Editing a minibinder against acylphosphatase

A tryptophan on a beta strand, near a proline-rich loop, marks this site on acylphosphatase from Pseudomonadota. Its partner is a minibinder of 81 residues. All structures here are computer models, and every effect on binding is predicted from them rather than measured.

Target sequence: MDSNSNAQARVARLIRVRGLVQGVGFRAACMRHARGLGIVGWVRNRSDGSVEALLLGAPELLDRMCAWLQGGVAGARVTGVEVEPAPLPDPAPSGFEMLPTR

Starting binder: MTIKELAKELNKEFKISKKKISEKFLLRFLEQAVELYFGGDSKKKELTEKDIKILRRMLKRFLKYQGKEVEKYRKKKGYLD

A model of the two together, with the target as the first chain:
Amino acid sequence: MDSNSNAQARVARLIRVRGLVQGVGFRAACMRHARGLGIVGWVRNRSDGSVEALLLGAPELLDRMCAWLQGGVAGARVTGVEVEPAPLPDPAPSGFEMLPTR
Amino acid sequence: MTIKELAKELNKEFKISKKKISEKFLLRFLEQAVELYFGGDSKKKELTEKDIKILRRMLKRFLKYQGKEVEKYRKKKGYLD
């Protein structure tokens, strides 16, 4: 695996996606899309029906990922995407994973 | 000490140094950091001295190294006092 990203340019964002987003393959689609962009972090369901993600990457790539979340998953109906800056983890995740429901 | 108490302490410290960083922003940062990296219920967790030292370091880095993105967010959300 080649890491051609500039780690000094990475930021972290905490994302909450609301709507009809569970039980429709949303997390798997998120994982595939994030990996395709070189974004690391994780995605999980929340017990309130939302999907939550921590995204680490270059700001432009995170902007593209967040824009995609609005309508990029067939079968989902997104009513809101909340985005916050988040503290960078140390160590940073090496890939993008699905975590258990929280 | 709880994250609510720490947020108040940090807010007071920033006022002394003439930095306007609201208690509401600080509490949200602490909630995020504890929930993401420390485990447990962030609102009920009793922070140890080691926890507080780590959280203070994380906050300093957050403001310094992500500062432009954080500043835009604070303005957008009205976290400036």
């Amino acid at each position: 695996m080649d890491s051609n990203s500039n780690a000094q340019a990475r930021v972290a964002r905490l994302i909450r996606v609301r709507g009809l987003v569970q039980g429709v393959g949303f997390r798997a689609a998120c994982m595939r899309h994030a990996r395709g962009l070189g974004i690391v972090g994780w995605v999980r369901n929340r017990s309130d029906g939302s999907v939550e993600a921590l995204l680490l990457g270059a700001p432009e790539l995170l902007d593209r990922m967040c824009a995609w979340l609005q309508g990029g998953v067939a079968g989902a109906r997104v009513t809101g995407v909340e985005v916050e800056p988040a503290p960078l983890p140390d160590p940073a995740p090496s890939g993008f994973e699905m975590l258990p429901t929280r | 000490m709880t994250i609510k108490e720490l947020a108040k302490e940090l807010n007071k410290e920033f006022k002394i140094s003439k930095k306007k960083i609201s208690e509401k922003f600080l509490l949200r940062f602490l909630e995020q950091a504890v929930e993401l990296y420390f485990g447990g219920d962030s609102k009920k967790k009793e922070l140890t001295e080691k926890d507080i030292k780590i959280l203070r370091r994380m906050l300093k880095r957050f403001l310094k190294y992500q500062g432009k993105e954080v500043e835009k967010y604070r303005k957008k959300k009205g976290y400036l006092d």

The binder's second helix reaches target W42 and the stretch from E84 to P89. Its third helix shares that stretch and also meets target V11 and R13. Each step edits the current lead, the best binder so far.

Step 1 makes Q66H, E69D and Y73K in the third helix. Q66 touches target V11 and the A86 backbone, E69 pairs with target R13, and Y73 rests on target E84 and P85. Predicted binding is weaker. The binder shifts and all three positions lose steady contact, a likely cause that cannot be pinned on one edit.

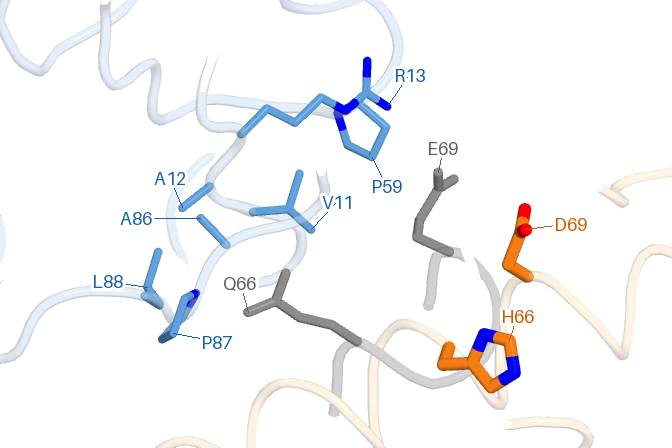
Q66H and E69D near target V11, R13 and A86, with old side chains gray, new ones orange and target residues blue. Throughout, dashed lines are the polar contacts of just the one model drawn; a bond that most other predictions lack is treated as absent in the text.

Step 2 combines Q32I and L36H in the second helix with D51E, which has no steady contact. Q32 hydrogen-bonds to target E84 and the P85 backbone and touches P87, while L36 leans on target W42. The set is predicted to be advantageous and becomes the current lead. I32 nestles against target L14, E84, A86 and P87, and H36 keeps W42 while hydrogen-bonding to target R44. Broader nonpolar packing and a ring with polar atoms may both help.

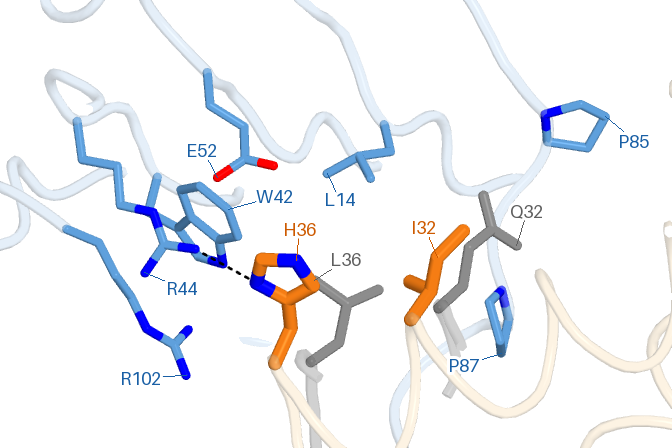
Q32I and L36H among target L14, W42, R44 and P87.

Step 3 tries F29W and Y79G. F29, in the second helix, touches target P87; Y79, in a loop, meets target E84 and P85. The predicted effect is negative. W29 covers target A86 and P87, but glycine gives up the tyrosine's contacts and binder H36 loses its bond to target R44, which may outweigh the larger ring.

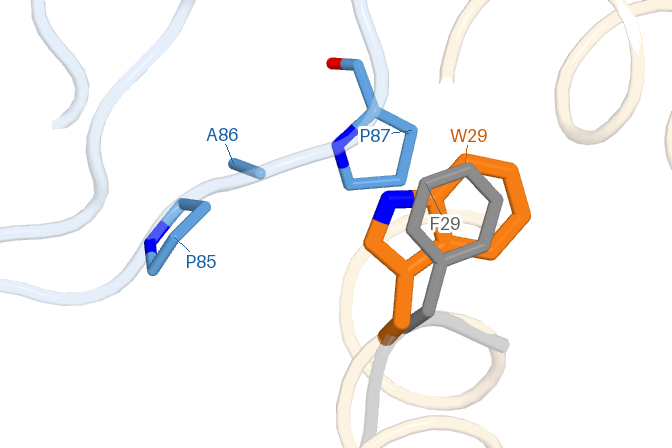
F29W beside target P85, A86 and P87.

Step 4 is R61Y alone, replacing a third-helix arginine that lies against target L88. Predicted binding is stronger, and the edit is kept. Y61 retains that contact and hydrogen-bonds to the backbone of target R10, suggesting that the position suits a ring tipped with a hydroxyl.

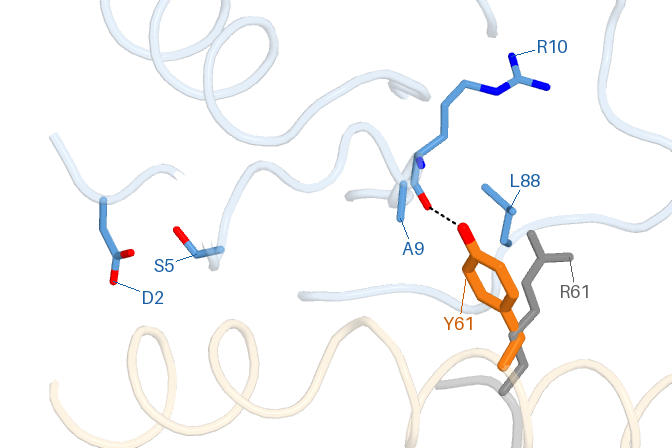
R61Y with target R10 and L88.

Step 5 brings Y37H, R57N and E69D. Y37, in the second helix, fits against target L54, P87 and P89 and bonds to the P87 backbone. R57 and E69 form salt bridges with target D90 and R13, respectively. The edits are expected to reduce affinity greatly. D69 keeps its bridge, but N57 disengages and H37 moves to target D90. Vacating the tyrosine's nonpolar patch is a plausible cost.

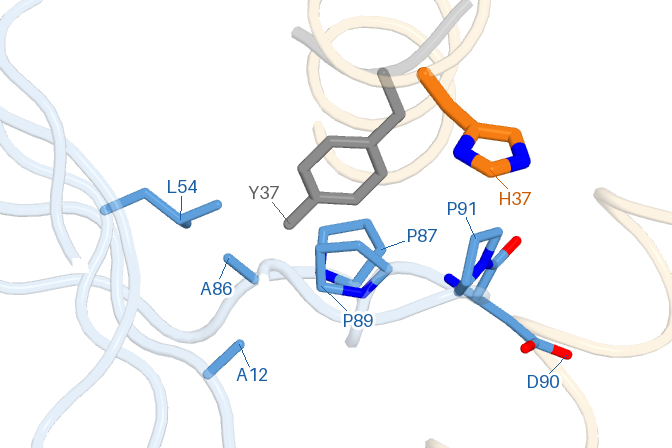
Y37H near target L54, P87, P89 and D90.

Step 6 makes F25H, I32Y and Y73N. F25, in the second helix, touches target P85, I32 sits by target L14 and P87, and Y73 contacts target R13, V83 and P85. Predicted binding is far weaker. The binder cannot be placed reliably, so crowding at 32 and the loss of two large rings are only possible explanations.

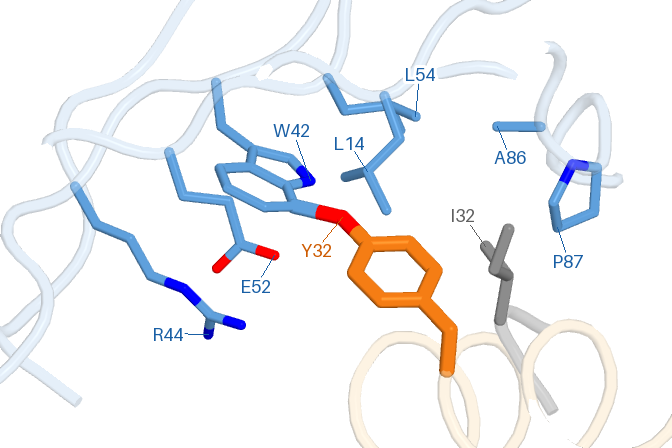
I32Y with target L14, W42 and P87.

Step 7 tries R28D, I32L and Q66F. R28 forms a salt bridge from the second helix to target E84, I32 also touches E84, and Q66 meets target V11. The combination is predicted to be severely damaging. No dependable bound arrangement emerges, though aspartate facing the target's glutamate could be repelled.

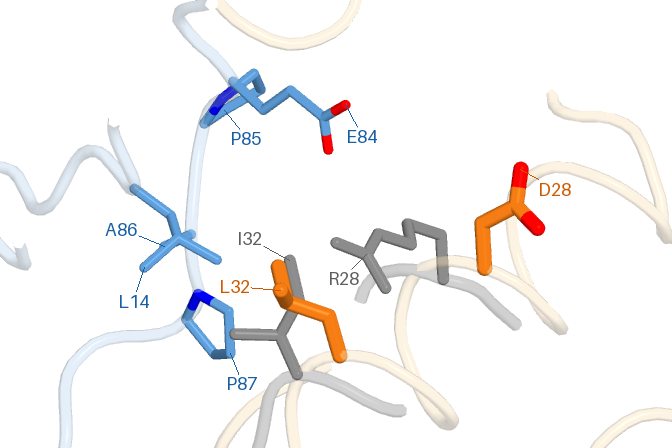
I32L and R28D near target L14, E84 and P87.

Step 8 is F62S, in the third helix, where the phenylalanine rests on target P85. The predicted effect is strongly negative. Serine hydrogen-bonds to the target L88 backbone and binder Q66 gains contacts, but binder F25, M58 and Y61 let go of target P85, P87 and R10, respectively. In this background, the losses seem to dominate.

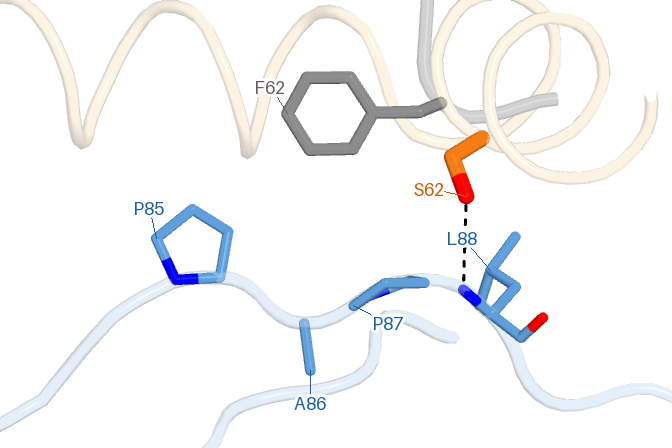
F62S beside target P85 through L88.

Step 9 pairs F62S, again replacing the ring on target P85, with L47V in a loop that makes no steady contact. Predicted binding is much weaker. The same contacts come and go as in step 8, and V47 apparently offers no rescue.

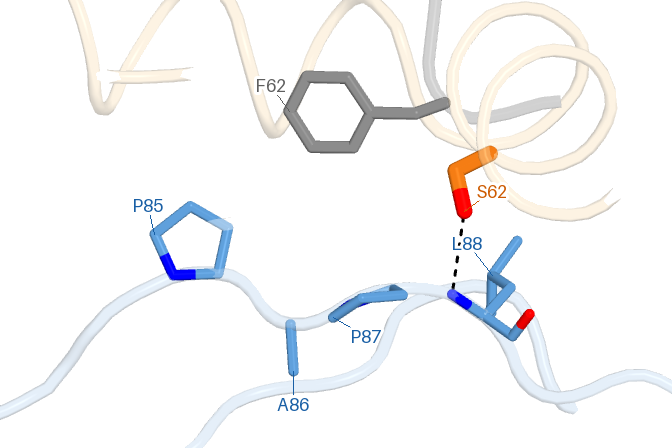
F62S with target P85, A86, P87 and L88.

Step 10 makes T2K near the binder's amino terminus and I54E in the third helix. Neither old residue has a steady target partner. The pair is expected to enhance affinity and joins the current lead. E54 only grazes target D90, while binder R57 settles against D90 and I32 leaves target E84. These contacts do not clearly explain the gain.

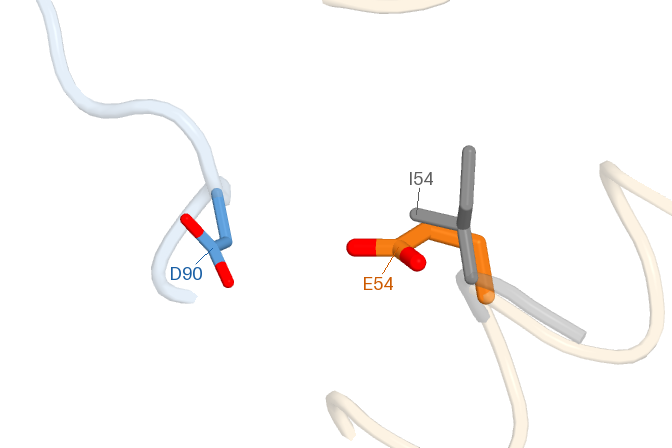
I54E near target D90.

Step 11 tries H36W and Y37V. H36 touches target L14 and W42 and bonds to R44, while Y37 covers target L54, P87 and P89. A large loss of affinity is predicted. The model finds no trustworthy placement; tryptophan may be too bulky, or valine too short to stand in for tyrosine.

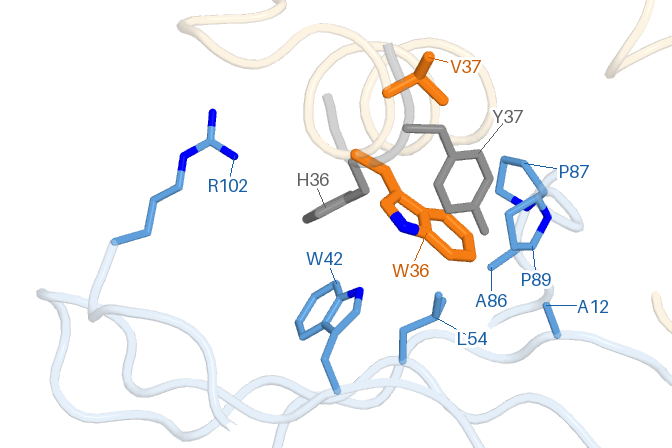
H36W and Y37V among target W42, L54, P87 and P89.

Step 12 combines F62S with R74Q in the third helix. F62 still touches target P85, and R74 has no steady partner. Predicted binding is stronger, and both edits are carried forward. S62 again bonds to the target L88 backbone, binder R28 and I32 close against target E84, and Y61 gains target D90 while losing R10. Q74 makes no steady contact. The reversal from step 8 presumably depends on R74Q, the step 10 edits or both, but the contacts do not settle how.

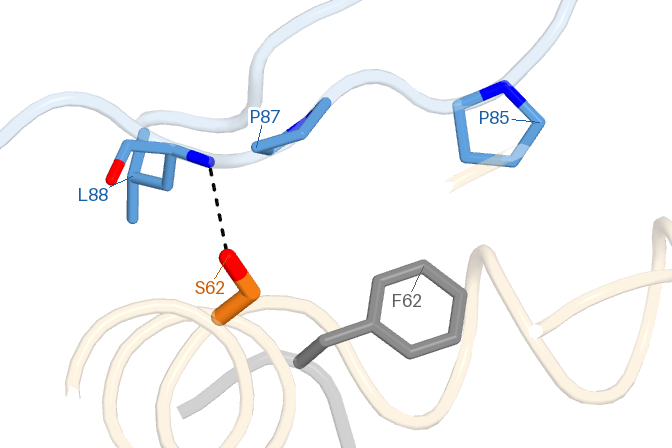
F62S near target P85, P87 and L88.

Step 13 makes H36L, K72E and Y73F. H36 touches target W42 and bonds to R44 and E52, K72 has no steady partner, and Y73 lies on target E84 and P85. The set is predicted to be tolerated, without gain, so the current lead stands. L36 and F73 preserve the packing, which may be enough, although the histidine's bonds vanish and binder Y37 loses target P87.

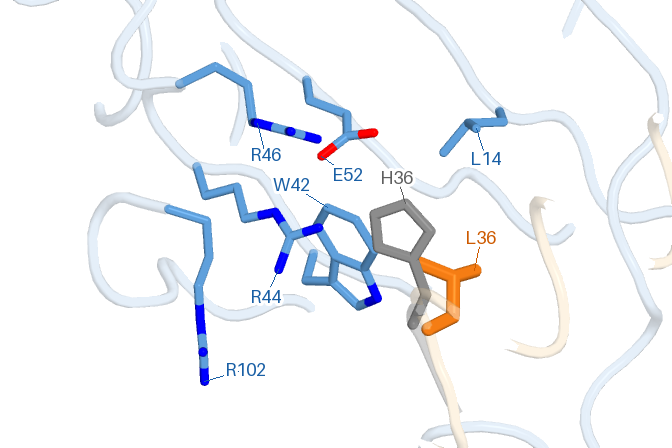
H36L with target W42, R44 and E52.

Step 14 tries F25L and E69R. F25 rests on target P85, while E69 touches target V11 and pairs with R13. Predicted affinity falls sharply. L25 loses steady contact, and R69, though it reaches target P59, puts a positive charge beside target R13. Repulsion and lost packing probably both contribute.

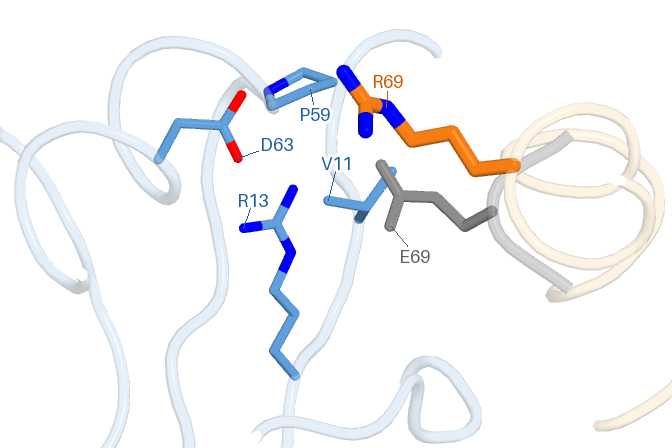
E69R near target V11, R13 and P59.

Step 15 makes F25I and I32K, where F25 covers target P85 and I32 meets target L14, E84 and P87. The pair is predicted to be highly damaging. I25 loses P85, and K32 keeps only L14 and P87. Removing the ring may hurt, as may placing a charge among nonpolar side chains.

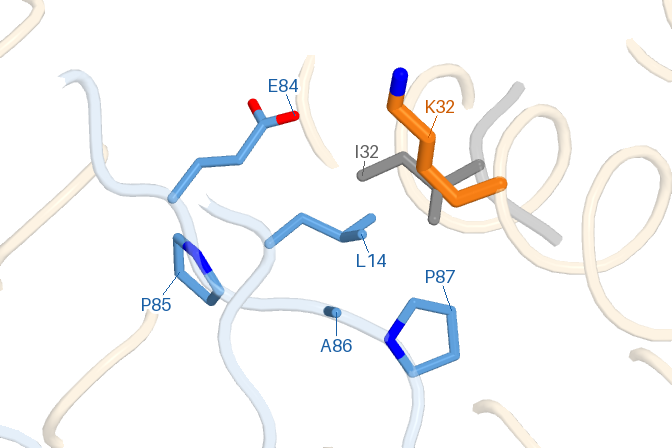
I32K beside target L14, E84 and P87.

Step 16 combines I16K, in a loop without steady target contact, and Y65V, whose third-helix tyrosine touches target L88. Predicted binding is essentially unchanged, and neither edit is kept. Valine still reaches L88, suggesting that a smaller nonpolar group suffices here.

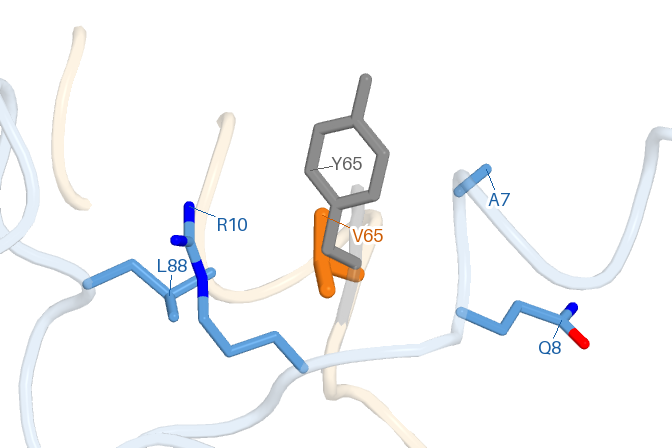
Y65V with target R10 and L88.

Step 17 brings H36L, T48S and S62Y. H36 engages target W42, R44 and E52, loop residue T48 has no steady partner, and S62 bonds to the target L88 backbone. The predicted effect is strongly negative. Y62 lies on target P85 and A86, the binder shifts, and I32 leaves target L14 and E84. Since H36L is tolerated in step 13, the bulky tyrosine is the likelier cause, though it is not tested alone.

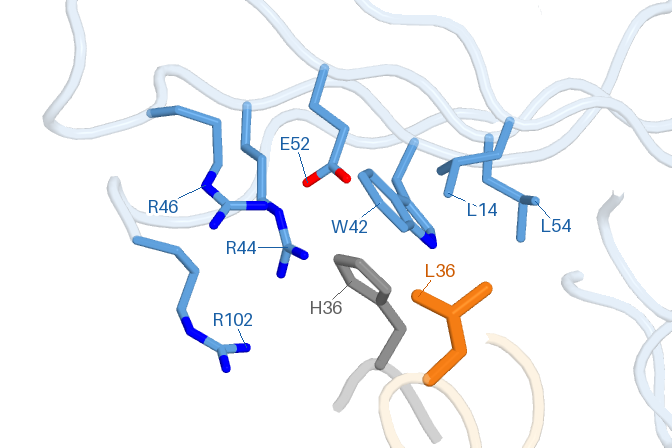
H36L among target L14, W42, R44 and E52.

The best design is the lead from step 12, carrying T2K, Q32I, L36H, D51E, I54E, R61Y, F62S and R74Q. Its interface is modelled with confidence, and its predicted binding is far stronger than the starting binder's.

Final binder: MKIKELAKELNKEFKISKKKISEKFLLRFLEIAVEHYFGGDSKKKELTEKEIKELRRMLKYSLKYQGKEVEKYQKKKGYLD

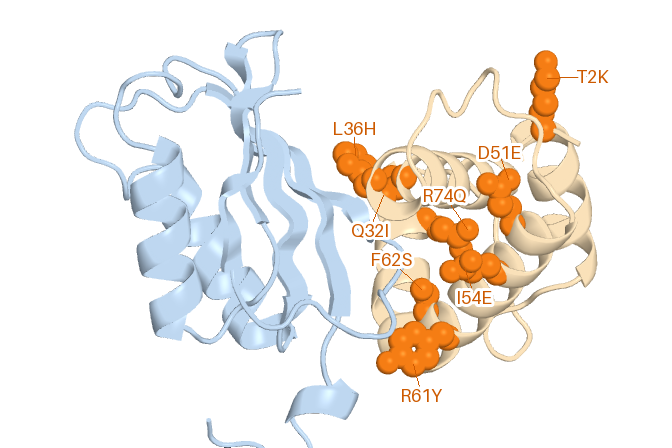
The whole final complex, with the target pale blue, the binder pale orange and side chains that differ from the start as orange spheres.

The predictions favor a binder that covers the target's proline-rich stretch with nonpolar and aromatic side chains: rings at 25 and 73 over target P85, phenylalanine at 29 on target P87, isoleucine at 32 between target L14 and P87, and tyrosine at 37 against target L54 and P89. Tyrosine at 61, on target L88, is the only gain traced to a single edit. Complementary charges also appear favored, with binder R28 facing target E84 and binder E69 facing target R13.

Binder position 36 can take histidine or leucine against target W42, and 65 can take tyrosine or valine. Serine at 62 is favored only in the right sequence background. The predictions argue against reversing the charges at 28 or 69, shrinking the rings at 25 or 37, and putting bulk or charge at 32, although each of these warnings comes from edits made in combination.